# Nanobody design against a Streptobacillus phosphotransferase IIB subunit

The target is the lactose/cellobiose-specific IIB subunit of a Streptobacillus phosphotransferase system.

Target sequence: MKVLAVCGSGTGTSMILKTTMKKIVDKGIKIEIDTCTIDELSKKIEGVDIVVCSDKLAPKVDAKDKKLISVKNILDDVEVLEKLNETGLI

Starting nanobody (VHH): EVQLVESGGGVVQPGGSLRLSCAASGFTLPILMSYWYRQAAGIERELIASISNRGVTYYVDSVKGRFTISRDNSENTMYLQMNSLRAEDTGLYYCAKVTENDDPDDEDDEYKIYWGQGTLVTVSS

This is the structural model for those sequences.
């Protein structure tokens, strides 16, 4: 299972998202979490199962045929877990 | 100008202890979350511990019970107390802090993360 966290610039907010997901994901599940900026998305989206971003960025994110989840507060462990579970992929 | 400066790294034998400090200056917005990350050679940096603005702590399993994150009452200095150190704890330790993003030119990101330069910890017999 590969998850891609997307931010608007640099690795700032995508790293926050990755960190939040690492806190709540069972270490026994084979989940790979990578980060990118919106500009890198088209190059990195191949092979990804889930794309994750903030609600603010979501209108600019073209997830193509991948599952897209967005969260209101990327620091909120509970919200992020709920959104990931809603995909049915974890 | 925002600055984060780590200190307290060094060489220590297995079973030893070190206390890392992260001195923060120049923040004009409240700090919402603080992290310690560790980067071993050839590996991307990994989360070790965090503390929220309300004092809620988190530790990864590999350090739980051995490491303690804390901060002083001023919230200008954060600490990582590292006990029972192991060879696999060797690496460059970074502190990081998150604030709201108040840059009017950045319409995409609600938060901003700041990084220190890192302090080296070597656990070697």
């Amino acid at each position: 299972m590969k998850v891609l966290a997307v931010c608007g610039s640099g690795t700032g907010t995508s790293m926050i998202l990755k960190t939040t997901m690492k806190k709540i994901v069972d270490k026994g599940i084979k989940i790979e979490i990578d980060t990118c900026t919106i500009d890198e998305l088209s190059k990195k989206i191949e092979g990804v199962d889930i794309v994750v971003c903030s609600d603010k960025l979501a209108p600019k994110v073209d997830a193509k045929d991948k599952k897209l989840i967005s969260v209101k507060n990327i620091l909120d462990d509970v919200e992020v877990l709920e959104k990931l579970n809603e995909t049915g992929l974890i | 100008e925002v600055q984060l400066v780590e200190s307290g790294g060094g060489v220590v034998q297995p079973g030893g202890s070190l206390r890392l400090s992260c001195a923060a200056s120049g923040f004009t917005l409240p700090i919402l979350m603080s992290y310690w990350y560790r980067q071993a050679a050839g590996i991307e940096r990994e989360l070790i511990a965090s503390i929220s603005n309300r004092g809620v702590t988190y530790y990864v399993d590999s350090v739980k019970g051995r490491f303690t994150i804390s901060r002083d009452n001023s919230e200008n200095t954060m600490y990582l107390q590292m006990n029972s150190l192991r060879a696999e704890d060797t690496g460059l330790y970074y502190c990081a802090k998150v604030t709201e993003n108040d840059d009017p030119d950045d319409e995409d990101d609600e938060y901003k993360i700041y990084w220190g330069q890192g302090t080296l910890v070597t656990v070697s017999s």

The site on the target includes the G8–G12 loop and the following helix, which carries T13, M15, I16, K18, T19 and K23. Target I74 and L75 add hydrophobic surface, while K56 and K60 form a basic patch around L57.

All structures and binding outcomes here are computed rather than measured. Numbering is sequential along each chain, not an antibody scheme. Mutated residues belong to the binder and their contact partners to the target. Each candidate is built on the reference, the best design so far, which is initially the starting nanobody.

## 1. S50→R

In CDR2, S50 hydrogen-bonds to target K23. For the S50→R variant, predicted affinity declines.

The arginine forms a salt bridge with target D77 but puts a positive charge beside K23, and the repulsion probably outweighs the gain. The mutation is dropped.

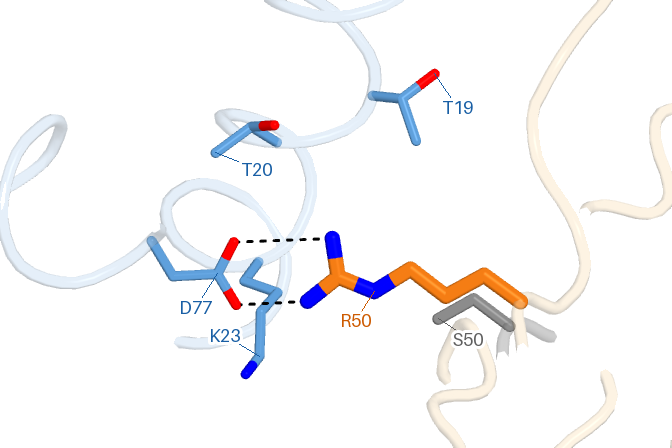
S50→R, with the old side chain gray, the new one orange, and target T19, T20, K23 and D77 blue. Throughout, dashed lines are the polar contacts of just the one model drawn; only those that persist from model to model count as bonds in the text.

## 2. L32→Q, Y35→T, D106→S, D109→G

In CDR1, L32 rests on target L75 and Y35 on T19. In CDR3, D106 grazes S9 and K56, while D109 hydrogen-bonds to G8, S9 and T13. The mutations yield a binder predicted to grip less firmly than the reference.

The pose shifts. Q32 keeps L75, but T35 and S106 have no stable partners, and G109 only brushes S54 and K56. Losing the aspartate's hydrogen bonds is a plausible cause, though not an isolated one. The reference stays.

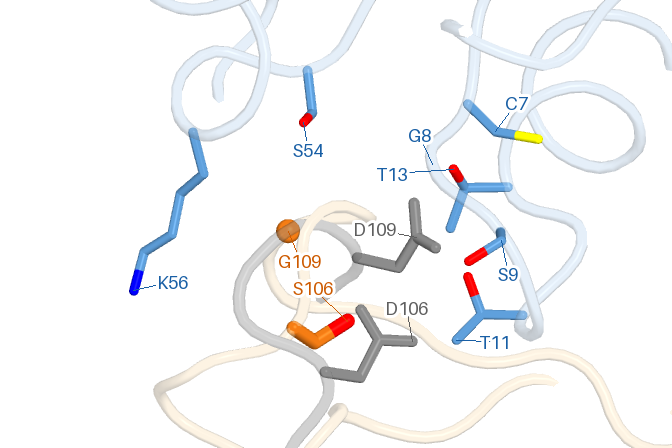
D109→G and D106→S, with target G8, S9, T11, T13, S54 and K56.

## 3. Y58→F, E107→D, I113→V

Y58 lies against target K23, E107 grazes K56, and I113 covers G12 and I16. The direction of predicted binding is downward.

F58 and V113 keep the same partners, and D107 brushes K60. Elsewhere, binder E44 loses its salt bridge to target K18. The smaller valine may fill its space less well, but the contacts single out no cause. The set is discarded.

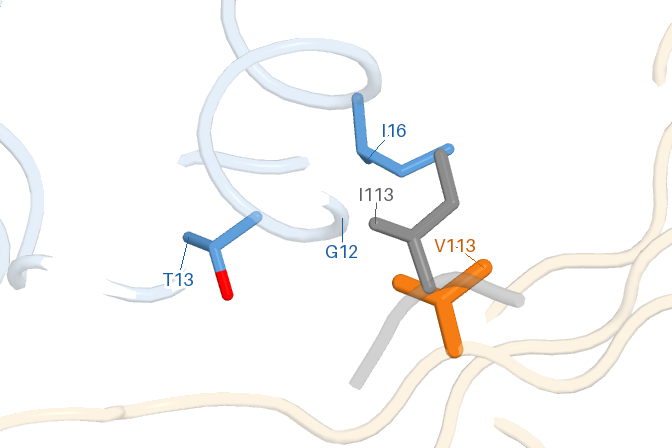
I113→V, with target G12, T13 and I16.

## 4. Y58→F, E107→D, E110→D, I113→L

Y58, E107 and I113 start as above, and E110 hydrogen-bonds to target S54 and leans on K56. In terms of predicted binding, this set is an improvement over the reference.

F58 stays against K23, while D107 and D110 form salt bridges with K60 and K56, respectively. L113 reaches M15 as well as G12 and I16, and makes a backbone-to-backbone hydrogen bond with T11. Only positions 110 and 113 differ from candidate 3, so one or both probably make the difference. All four mutations carry forward.

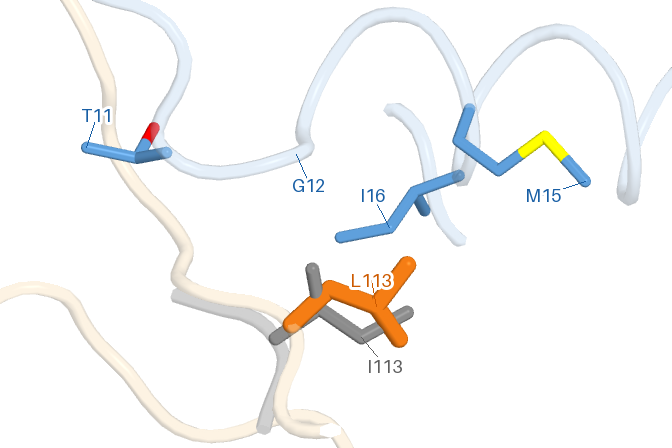
I113→L, with target T11, G12, M15 and I16.

## 5. D107→Y

D107 pairs with target K60. According to the prediction, the D107→Y variant binds about as well as the reference.

Y107 trades the salt bridge for a backbone hydrogen bond to K56, suggesting that this charge pair is replaceable. The reference keeps D107.

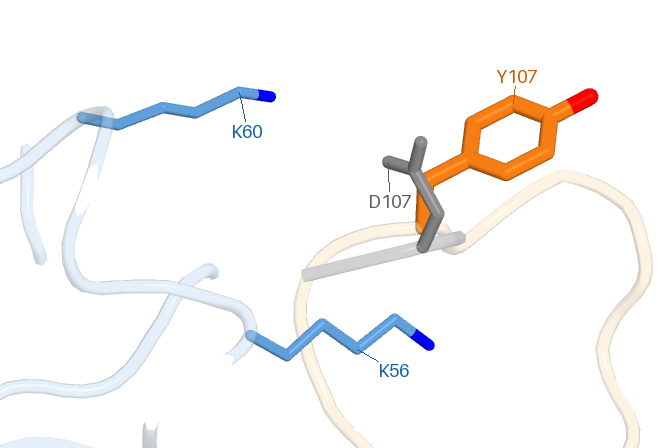
D107→Y, with target K56 and K60.

## 6. L32→R, D106→T, D109→Y, L113→Y

L32 touches target L75, D106 hydrogen-bonds to S9, and D109 to G8, S9, T11 and T13. L113 spans T11, G12, M15 and I16. With these mutations, the design is expected to be a far poorer binder.

No reliable pose emerges, so there are no new contacts to read. Two bulky tyrosines may crowd the target loop, but that is conjecture. None of the mutations is kept.

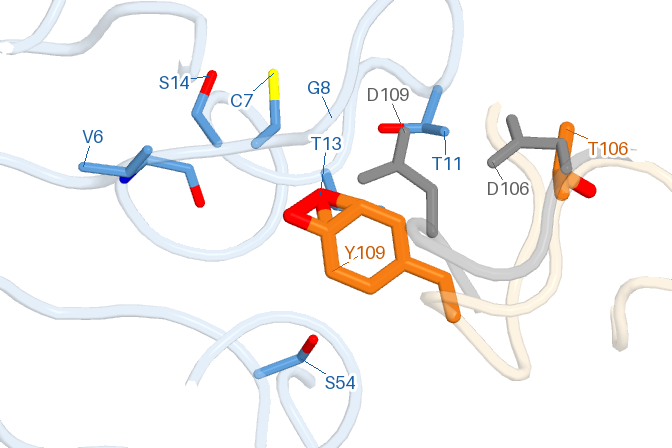
D109→Y and D106→T, with target C7, G8, T11, T13 and S54.

## 7. D110→E

D110 rests on target K56 and forms a salt bridge with it. For the D110→E variant, predicted affinity holds steady.

E110 still touches K56, without the salt bridge. The reversal costs little, which points to L113 as the likelier source of candidate 4's gain. D110 remains.

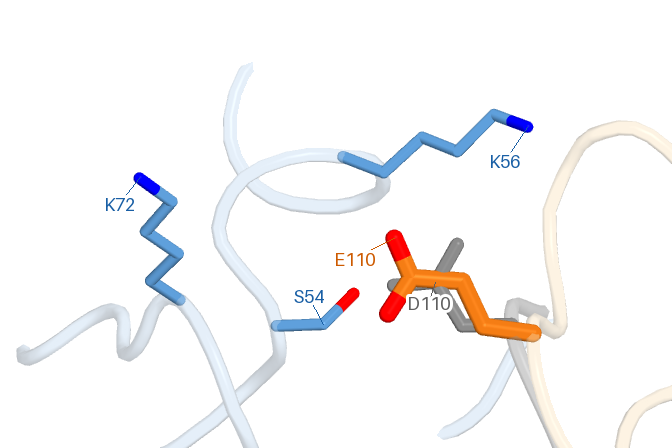
D110→E, with target S54, K56 and K72.

## 8. D108→E

D108 sits against target G8, L57 and K60, forming a salt bridge with the lysine. D108→E yields a binder modelled to grip more firmly than the reference.

E108 keeps those contacts and adds a hydrogen bond to the S9 backbone, probably through the reach of its extra methylene. Binder D106 gains a backbone hydrogen bond to K56, although D109 gives up its bonds to S9. This becomes the reference.

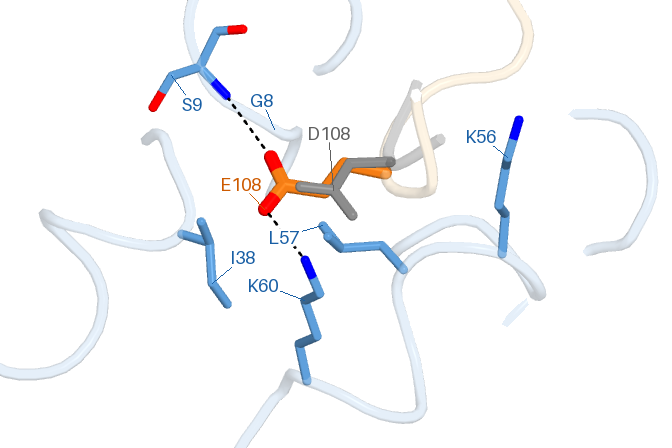
D108→E, with target G8, S9, I38, K56, L57 and K60.

## 9. L29→S, V98→A, D107→E, E108→D

L29 has no lasting target contact, V98 touches I16 and L75, D107 pairs with K60, and E108 spans G8, S9, L57 and K60. Predicted binding moves downward.

S29 remains unengaged, A98 loses L75, E107 merely grazes K56, and D108 loses the S9 bond. Undoing candidate 8 probably contributes, and alanine may be too short to span the hydrophobic patch. The reference stands.

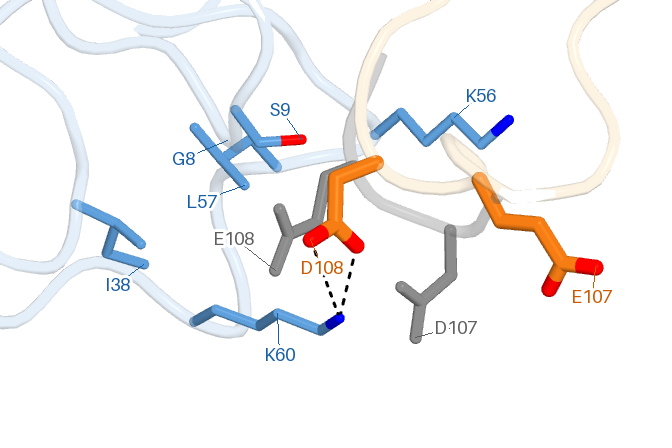
E108→D and D107→E, with target G8, S9, K56, L57 and K60.

## 10. M33→R

In CDR1, M33 lightly touches target K23 and L75. In terms of predicted binding, M33→R is neither a gain nor a loss.

R33 hydrogen-bonds to the L75 backbone but brings positive charge near K23, and the two effects may cancel. M33 stays.

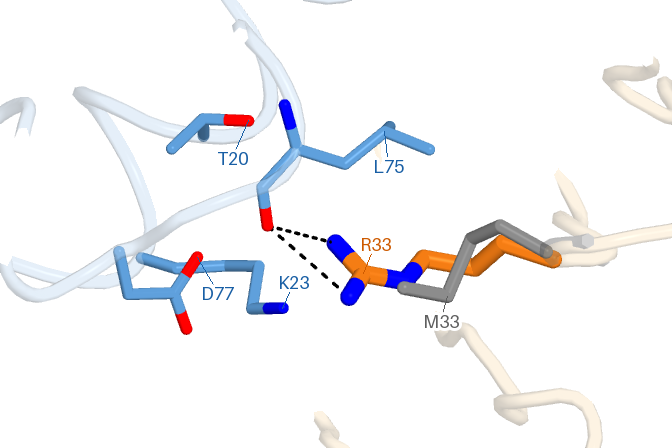
M33→R, with target T20, K23, L75 and D77.

## 11. S50→D, V98→L, Y111→N

S50 now only brushes target K23, and V98 touches I16 and L75. Y111 hydrogen-bonds to N73 and lies on I74 and L75. According to the prediction, this variant binds better than the reference.

D50 forms a salt bridge with K23, L98 keeps both hydrophobic partners, and N111 retains only I74. Binder M33 settles on L75, and Y35 moves from T19 to I16. Charge pairing at position 50 would fit arginine's opposite result in candidate 1, but no mutation is isolated here. All three carry forward.

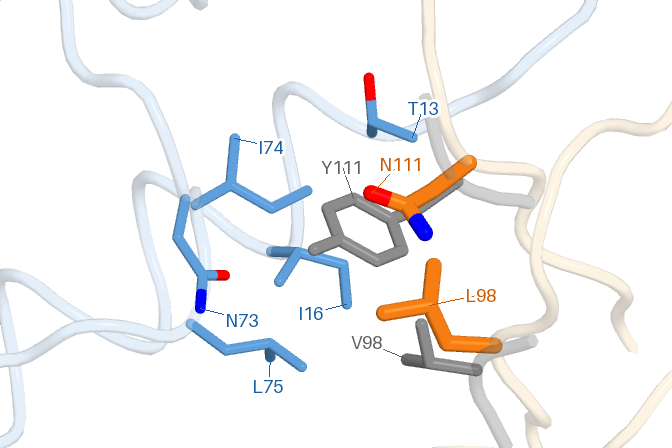
Y111→N and V98→L, with target T13, I16, N73, I74 and L75.

## 12. L98→F, D106→Y, E108→Q, L113→D

L98 touches target I16 and L75, D106 has its backbone bond to K56, E108 links S9 and K60, and L113 covers G12, M15 and I16. The prediction makes this a far poorer binder than the reference.

The pose shifts, leaving Y106 and Q108 without stable partners. F98 meets T13 and L75, while D113 bonds to the T13 backbone but loses T11 and M15. Removing acids near the lysines and placing one against hydrophobic surface could both hurt. The set is dropped.

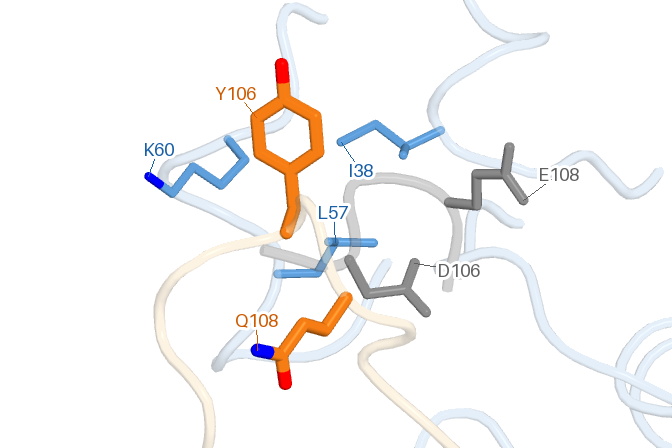
E108→Q and D106→Y, with the old binder laid onto the new pose beside target I38, L57 and K60.

## 13. K112→N

In CDR3, K112 makes only glancing contact with target G10, T11 and T13. For the K112→N variant, predicted affinity declines sharply.

N112 has no stable target contact, but so small a change does not explain so large a drop. The lysine may help shape the otherwise acidic CDR3 loop. K112 is retained.

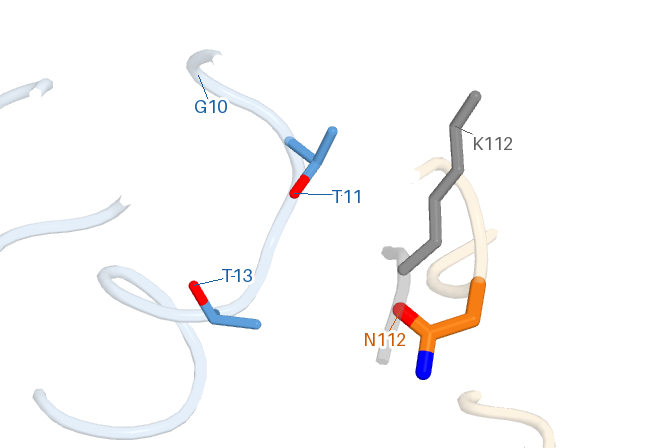
K112→N, with target G10, T11 and T13.

## 14. Y35→F, D106→N, D107→P, N111→D

Y35 rests on target I16, D106 bonds to K56, D107 pairs with K60, and N111 touches I74. The resulting binder is expected to grip less firmly than the reference.

F35 keeps I16, N106 disengages, P107 grazes K56, and D111 only brushes T11 and T13. Binder E108 also loses G8, S9 and L57, so the CDR3 mutations may distort the loop, perhaps through proline's rigid backbone. The reference is unchanged.

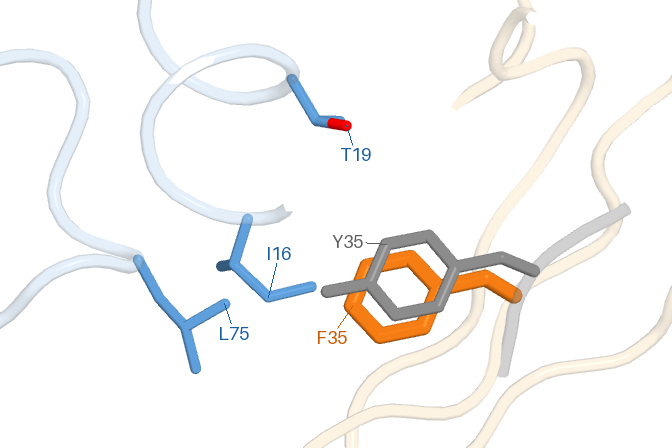
Y35→F, with target I16, T19 and L75.

## 15. L98→V, D106→T, D107→R, E108→G

L98 lies on target I16 and L75, D106 bonds to K56, and both D107 and E108 pair with K60. The direction of predicted binding is steeply downward.

In a shifted pose, V98 touches G12 and I16, T106 and G108 make only faint contacts, and R107 has no steady partner. Removing three acids while adding a base probably spoils the match with the basic patch. Nothing carries forward.

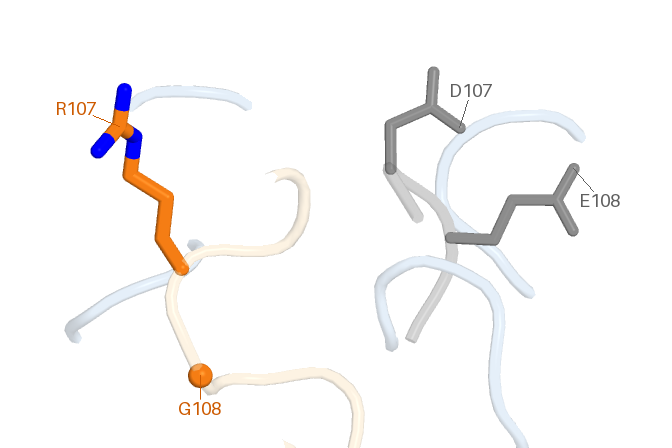
E108→G and D107→R, with the old binder laid onto the new pose and no target residue near enough to draw.

## 16. F58→Y, E108→R, L113→I

F58 lies along target K23, E108 links S9 and K60, and L113 spans T11, G12, M15 and I16. In terms of predicted binding, this is a large step backward.

Y58 adds a hydrogen bond to target D26. R108 finds a salt bridge with target D39, but loses the S9 bond and the K60 pairing while staying against that lysine. I113 loses T11 and M15. Charge reversal and poorer packing probably both contribute, and the reference stays.

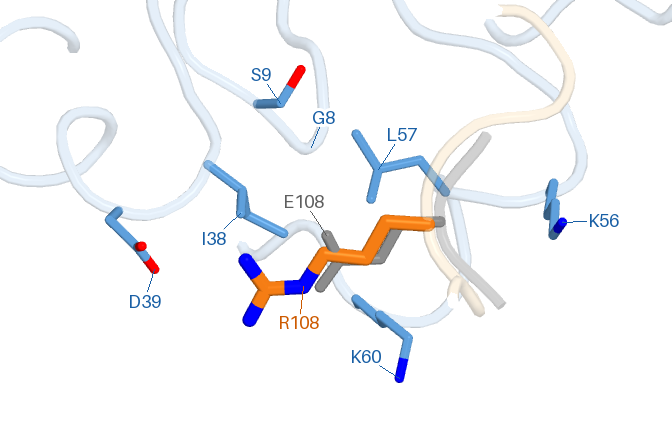
E108→R, with target G8, S9, D39, L57 and K60.

## 17. L98→V, P104→E, N111→Y, L113→V

L98 touches target I16 and L75, P104 has no stable partner, N111 meets I74, and L113 covers G12, M15 and I16. According to the prediction, this variant binds worse than the reference.

V98 keeps its partners, E104 stays unengaged, and Y111 regains N73 and L75. V113 keeps the T11 backbone bond but exchanges M15 for T13. Losing M15 may matter, as may reversing two of candidate 11's mutations. The set is not adopted.

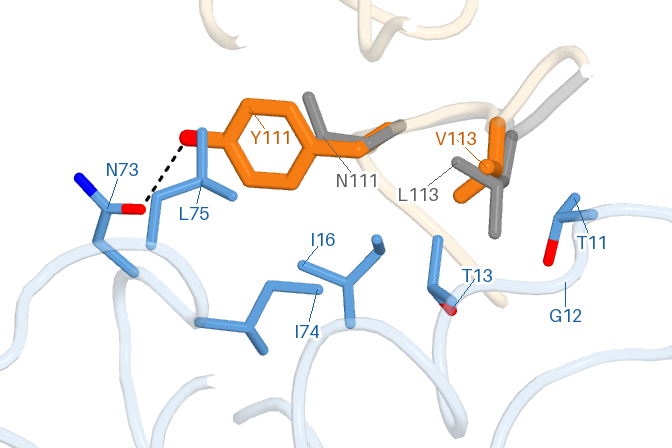
L113→V and N111→Y, with target T11, G12, T13, I16, N73, I74 and L75.

## What the predictions favor

The best design is candidate 11, predicted to bind far better than the start, with a confidently modelled interface. It carries S50→D, Y58→F, V98→L, E107→D, D108→E, E110→D, Y111→N and I113→L.

Final sequence: EVQLVESGGGVVQPGGSLRLSCAASGFTLPILMSYWYRQAAGIERELIADISNRGVTFYVDSVKGRFTISRDNSENTMYLQMNSLRAEDTGLYYCAKLTENDDPDDDEDDNKLYWGQGTLVTVSS

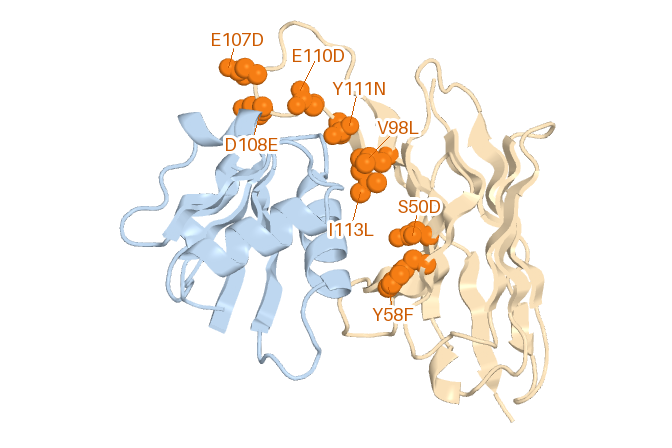
The final complex, with the target pale blue, the binder pale orange, and side chains that differ from the start as orange spheres.

The predictions favor an acidic CDR3 facing the target's G8–G12 loop and basic patch. Glutamate at binder position 108, reaching both S9 and K60, is the only gain shown by a single mutation. Binder D109 supplies hydrogen bonds to G8, T11 and T13, while the salt bridges from positions 107 and 110 appear individually dispensable.

On the hydrophobic surface, the favored binder has leucine at 113 reaching target M15 and leucine at 98 spanning I16 and L75, with framework Y37 and W115 also on M15. Binder acids at 44 and 50 pair with target K18 and K23. Support for the choices at 50, 98 and 113 comes from combined mutations.

The predictions argue against arginine at binder position 50 and against replacing K112 with asparagine, despite its faint contacts. With less certain attribution, they also disfavor removing the acids at 108 and 109, or putting a β-branched, aromatic or acidic side chain at 113.